Scientist: The target is the toxin of the RelE-RelB toxin-antitoxin system: MTPGSKLYQIEYIEDVVKNDMPSLSTSAKKLIKKAIEERLMADPIGFGKPLRYSLKGHRRLRVSDYRIVYRIEAETNTVVIIAIKHRKEVYDDF

The starting nanobody, numbered sequentially along its chain, is: EVQLLESGGGLVQPGGSLRLSCAASGFDIEYSAMSWVRQAPGKGPEWVSGIAPFIDVTYYADSVKGRFTISRDNSKNTLYLQMNSLRAEDTAVYYCAKHRGTRPYTLDFDYRGQGTLVTVSS

In silico complex, binder last:
Amino acid sequence: MTPGSKLYQIEYIEDVVKNDMPSLSTSAKKLIKKAIEERLMADPIGFGKPLRYSLKGHRRLRVSDYRIVYRIEAETNTVVIIAIKHRKEVYDDF
Amino acid sequence: EVQLLESGGGLVQPGGSLRLSCAASGFDIEYSAMSWVRQAPGKGPEWVSGIAPFIDVTYYADSVKGRFTISRDNSKNTLYLQMNSLRAEDTAVYYCAKHRGTRPYTLDFDYRGQGTLVTVSS
């Protein structure tokens, strides 16, 4: 925890923990865990880019060849992660 | 088959410390929301601490904040509770719990172990 700063809570939808996370390599897991802890928990507005159309209200964080799709629930100061996908898979969803 | 086996309980004086362990099998604790829950004699269960899936984001009941630390070792598939500055009111059977969902601070447990007894007494 960074002294003097407020951190966001992190939540996941079930599909992420059941499907996305187990599919990650050991090296990808390390990068993505670090990105969640250091960027999304600290400043999810500043680090991620807003998404449009069917994903309006959601944001995307780029982590190597992966993308983290999430939304911010302001009432609870929470980042809700809805996908952790390889960049090719995310392109197919848009 | 999901199994949870708690250990490390015992008799300790007030101010003392204990470390509880929960050996998990049948699933990966790395991808599960996990908790410690305790039940004092004659009382209902009380949620104590939880840890989120994937990253090590931890949660604590107000009654234990600053004294207890939840952690896990994914390579051993084991959950821990380090209990410091123990008080008589911490006396309870402590259970390791696996949540159905992803939130380690809800009452949606789908599995728990047999428990380990912690007695804090002079």

Every structure and outcome here comes from computation rather than measurement.

Give me a call on T102S: keep, cut, or indifferent?

Colleague: Keep; predicted binding improves, and this candidate becomes the template for further mutations. In the binder's CDR3, Thr102 lies against target Tyr12 and Val17 and hydrogen-bonds to the Tyr12 backbone. Serine, a methyl group smaller, rests against target Glu11 instead. Binder Arg103 gains a hydrogen bond to target Thr78, but some packing is lost elsewhere, so the contacts don't clearly explain the gain.

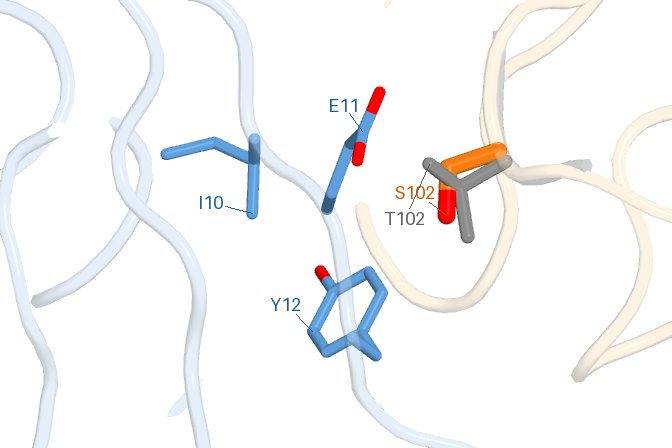
T102S near target Ile10, Glu11 and Tyr12, with the old binder overlaid on the new pose, the old side chain gray, the new one orange and target residues blue. In every panel, a dashed line is a polar contact in that particular model; the text follows the consensus of the predictions, so the two can differ.

Scientist: Suppose E30T, I55W, D56N and V57N are introduced. What happens to binding?

Colleague: It is predicted to weaken greatly, with no reliable placement on the target. The binder gives up Glu30's salt bridges to target Lys29 and Lys33, and Val57's contact with target Met41. Tryptophan may also be too bulky where binder Ile55 meets target Lys33, Ile36 and Glu37.

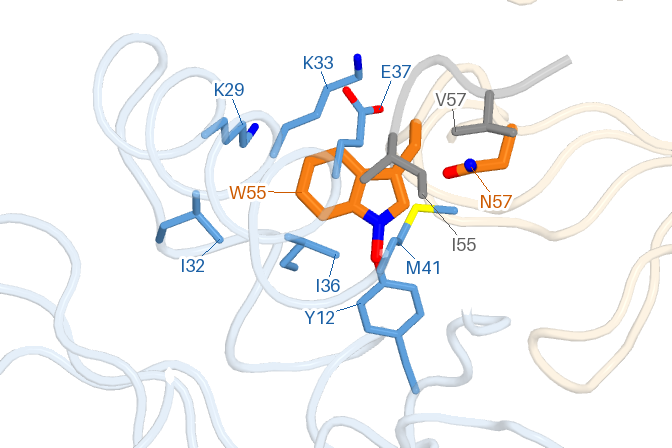
I55W and V57N near target Lys33, Ile36, Glu37 and Met41.

Scientist: Predict the direction in which S102G shifts affinity.

Colleague: Downward; predicted affinity drops. Binder Ser102 rests against target Glu11, whereas glycine only grazes that strand, and hydrogen bonds to target Lys33 and Thr78 disappear elsewhere. Removing the side chain may leave the loop too flexible.

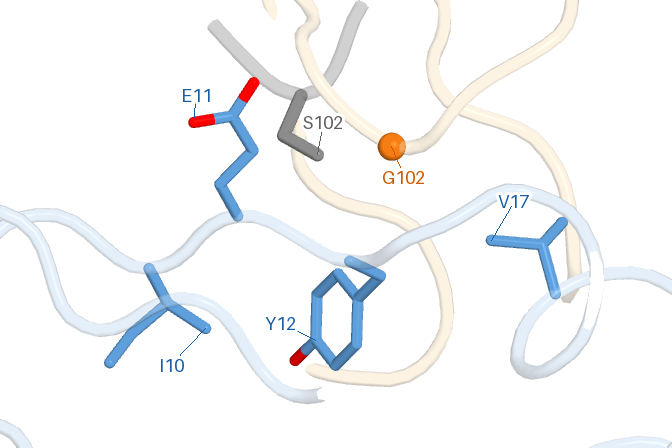
S102G near target Ile10, Glu11 and Tyr12.

Scientist: Does the candidate with E30W, P53V, I55D and V57Y represent an improvement?

Colleague: No, a large predicted regression, without a trustworthy bound structure. Binder Glu30's charge is gone again, and aspartate at 55 would put an acid beside the target's hydrophobic Ile36 and acidic Glu37. Either could hurt, but these mutations can't be judged separately.

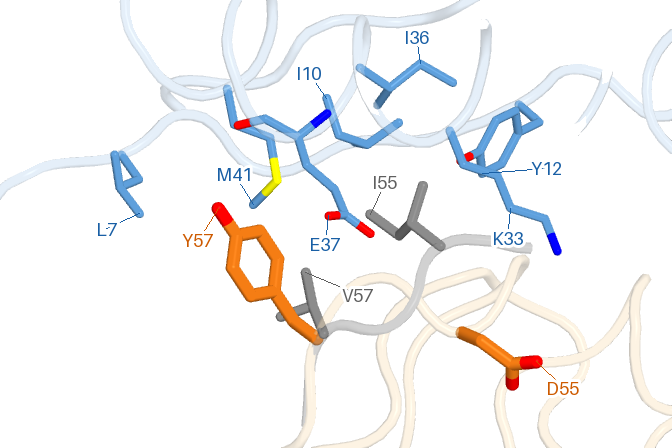
I55D and V57Y, overlaid on the template's pose, near target Ile36, Glu37 and Met41.

Scientist: Claim: the candidate with S32Y and P53A binds about as well as the template. True or false?

Colleague: False; it is predicted to bind better and becomes the template. In CDR1, Ser32 has no steady partner, while tyrosine reaches target Val17. In CDR2, alanine keeps proline's contact with target Tyr12. Binder Phe54 also picks up target Tyr12 while leaving Ile32. Covering Val17 with an aromatic ring plausibly helps, though neither mutation appears alone.

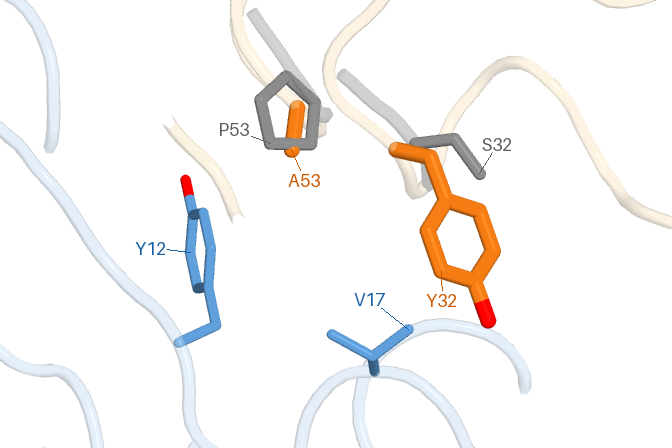
S32Y and P53A near target Tyr12 and Val17.

Scientist: Would E30W, Y31E, F54Q and I55N leave the nanobody binding any differently?

Colleague: Yes, far more weakly in the prediction, which finds no convincing fit. Binder Tyr31 covers target Met21 and Pro22, while binder Phe54 and Ile55 both lean on target Lys33 and Ile36. Polar replacements probably suit this largely greasy surface poorly, and binder Glu30's salt bridges go too.

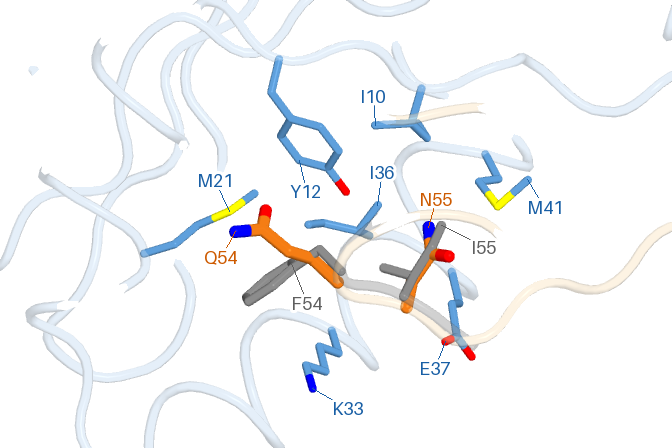
F54Q and I55N, overlaid on the template's pose, near target Tyr12, Met21, Lys33 and Ile36.

Scientist: Your call on R103L: keep, cut, or indifferent?

Colleague: Indifferent; predicted binding is about flat, so the template keeps arginine. Binder Arg103 forms a salt bridge with target Glu11, whereas leucine sits against target Gln9. The charge pair seems dispensable, or the new packing offsets its loss.

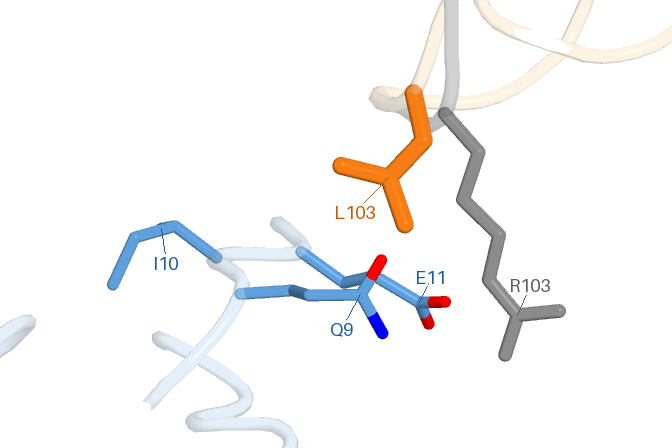
R103L near target Gln9, Ile10 and Glu11.

Scientist: Suppose R103L and L107F go in together. What happens?

Colleague: Predicted binding weakens, so the template stays. Binder Leu103 trades the salt bridge for packing against target Gln9 and Glu11, and binder Ser102 loses its packing against Glu11. Position 107 has no lasting target contact with either side chain. Since R103L alone is neutral, L107F seems costly in this setting, perhaps by altering CDR3's shape.

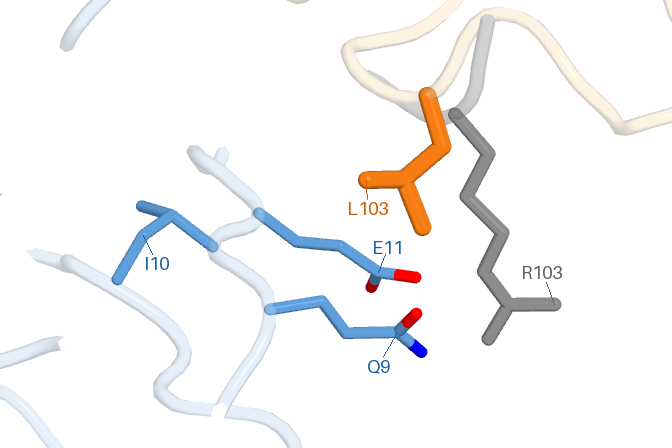
R103L beside target Gln9, Ile10 and Glu11.

Scientist: Which way do E30K, A53G, F54T and R103K shift affinity?

Colleague: Sharply downward in the prediction, and the binder shifts position. Its Lys30 faces target Lys29 with a like charge, and its Gly53 leaves target Tyr12. Threonine at 54 keeps target Met21 and Lys29 but lacks phenylalanine's reach to Tyr12, Lys33 and Ile36. Binder Tyr31 also loses packing and its hydrogen bond, although Lys103 preserves the salt bridge to target Glu11.

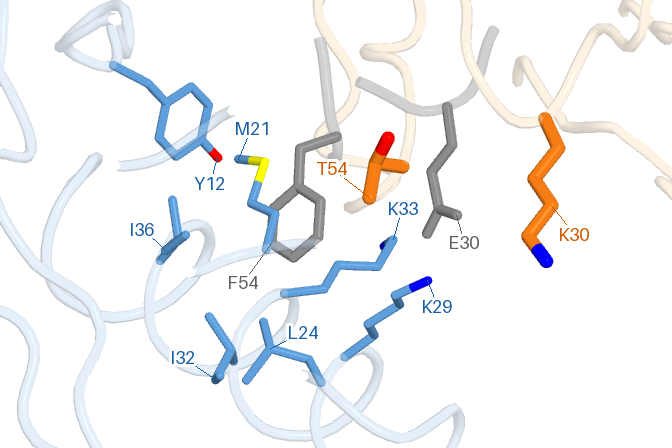
F54T and E30K near target Met21, Lys29, Lys33 and Ile36.

Scientist: Is the candidate with E30Q, S102R, R103I and Y105F an improvement?

Colleague: No, a severe predicted regression, with no dependable binding mode. The binder forfeits the salt bridges at 30 and 103, plus the Tyr105 hydroxyl, the likely source of a hydrogen bond to target Gln9. Arginine may also crowd position 102, where this template's serine hydrogen-bonds to the backbone of target Tyr12.

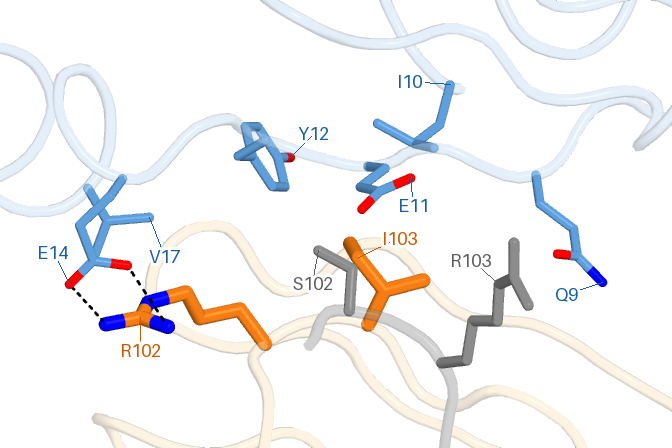
R103I and S102R near target Gln9, Glu11 and Tyr12.

Scientist: Claim: the Y31T candidate and the template bind about equally. True or false?

Colleague: False; the candidate is predicted to bind worse. Binder Tyr31 spreads across target Met21, Pro22 and Lys29 and hydrogen-bonds to that lysine. Threonine retains only Met21. It has a hydroxyl too, but is probably too short to span the patch.

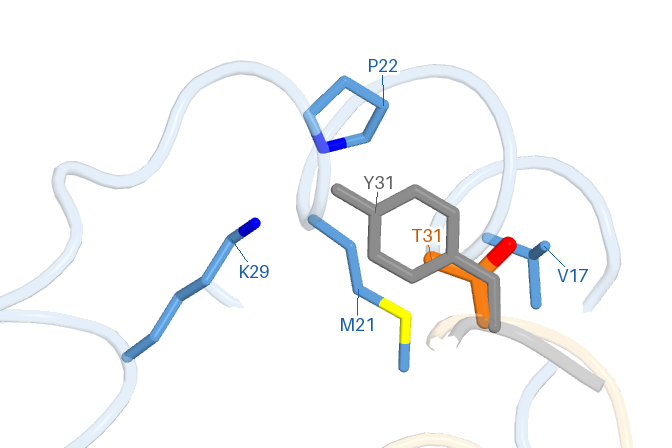
Y31T near target Met21, Pro22 and Lys29.

Scientist: Would F54E make any difference to binding?

Colleague: Yes, predicted binding is much weaker, and the binder's placement becomes uncertain. Its Phe54 nestles among target Tyr12, Met21, Lys29, Lys33 and Ile36. The lysines might seem to invite an acid, but their long hydrocarbon stems can also line a hydrophobic site. Glutamate likely sacrifices the ring's packing and pays to bury a charge.

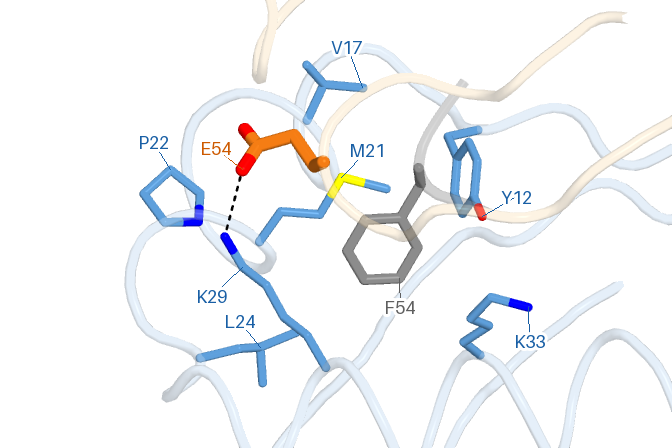
F54E near target Tyr12, Met21, Lys29 and Lys33.

Scientist: Give me a call on D28T, A53P, R103N and T106S: keep, cut, or indifferent?

Colleague: Indifferent; computed binding hardly moves, and the template stands. Proline at 53 meets target Tyr12 as alanine does, while binder positions 28 and 106 have no steady partner before or after. Binder Asn103 drops the salt bridge to target Glu11 without replacing it, again suggesting that it is optional.

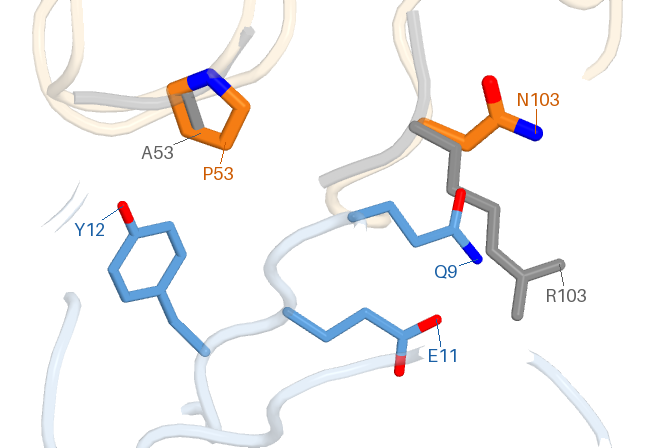
R103N and A53P near target Gln9, Glu11 and Tyr12.

Scientist: Suppose D28T, R103L, T106S and L107F are introduced. What happens to binding?

Colleague: It is predicted to improve, and all four enter the template. Binder Leu103 exchanges the salt bridge for packing against target Gln9 and Glu11. Binder Ile55 extends to target Ile10 and Met41, and binder Asp56 no longer holds its charge close to target Glu37.

R103L with L107F fares worse by itself, so adding D28T and T106S makes the difference. Yet positions 28, 106 and 107 never steadily touch the target, and the contacts don't reveal why the combination works.

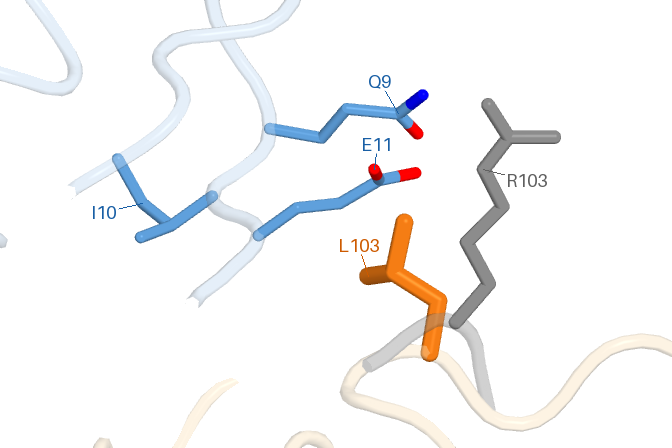
R103L alongside target Gln9, Ile10 and Glu11.

Scientist: Predict the direction in which E30D, A53V, Y59G and S102L shift affinity.

Colleague: Steeply downward in the prediction, with no credible complex. Aspartate at 30 keeps the charge but may fall short of target Lys29 and Lys33. Valine at 53 and leucine at 102 both add bulk near target Tyr12, while binder Tyr59 only brushes target Met1 to begin with. No single cause is isolated.

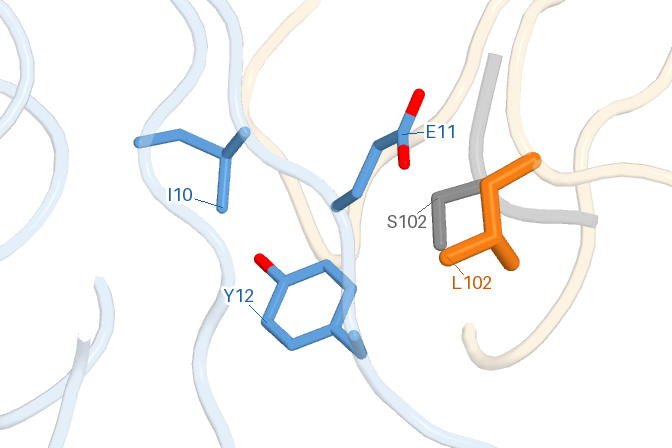
S102L, overlaid on the template's pose, near target Ile10, Glu11 and Tyr12.

Scientist: Do Y31K, T58P, Y59F and L103F together improve binding?

Colleague: No, predicted binding is far worse, and no clear bound arrangement emerges. Lysine at 31 removes the ring over target Met21 and Pro22 and would bring a positive charge near target Lys29. Binder positions 58 and 59 have little or no target contact, though proline could distort their strand. Phenylalanine at 103 might also fit target Gln9 and Glu11 less well than leucine.

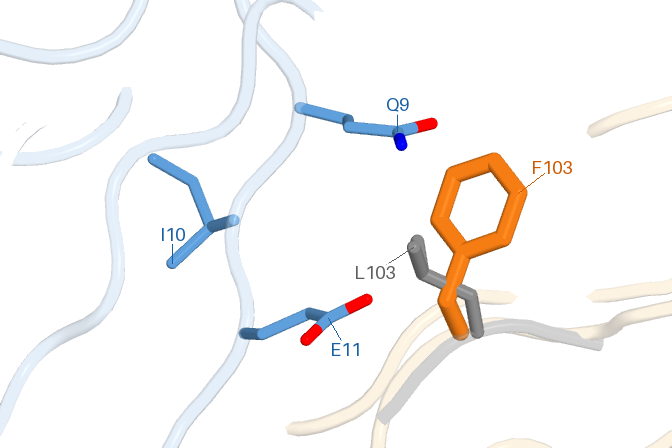
L103F, overlaid on the template's pose, near target Gln9, Ile10 and Glu11.

Scientist: Which design is best overall?

Colleague: The one carrying D28T, S32Y, P53A, T102S, R103L, T106S and L107F. It is predicted to bind far better than the start, with a confidently modelled interface.

Its sequence is: EVQLLESGGGLVQPGGSLRLSCAASGFTIEYYAMSWVRQAPGKGPEWVSGIAAFIDVTYYADSVKGRFTISRDNSKNTLYLQMNSLRAEDTAVYYCAKHRGSLPYSFDFDYRGQGTLVTVSS

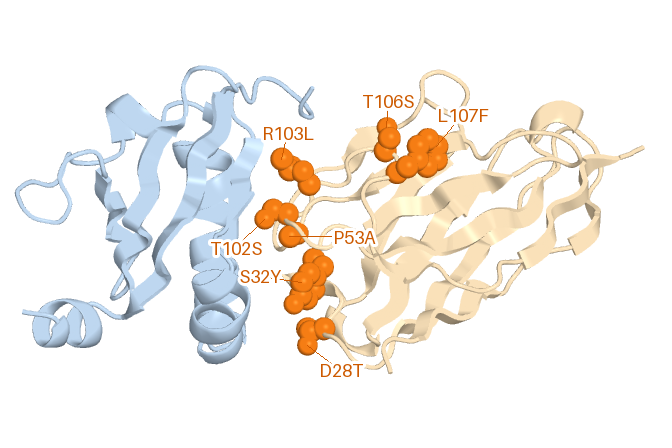
The whole final complex, with the target pale blue, the binder pale orange and side chains that differ from the start as orange spheres.

Scientist: What does this target want from a binder?

Colleague: The predictions favor a hydrophobic center in CDR2, with the binder's aromatic Phe54 among target Tyr12, Met21 and Ile36, and aliphatic Ile55 and Val57 reaching target Met41. In CDR1, they favor Tyr31 across target Met21 and Pro22, Tyr32 on target Val17, and acidic Glu30 paired with target Lys29 and Lys33. Along the target's Gln9 to Tyr12 strand, they favor a small, polar serine at binder position 102, while 103 needs no charge. Alanine or proline appears to serve at 53.

Single mutations support the choices at 31, 54 and 102; the preferences at 30, 32, 53, 55 and 57 rest on contacts and grouped mutations. The predictions argue against losing the ring at 31, an acid at 54 or glycine at 102 and, less certainly, against replacing Glu30, making 55 polar or adding bulk at 102.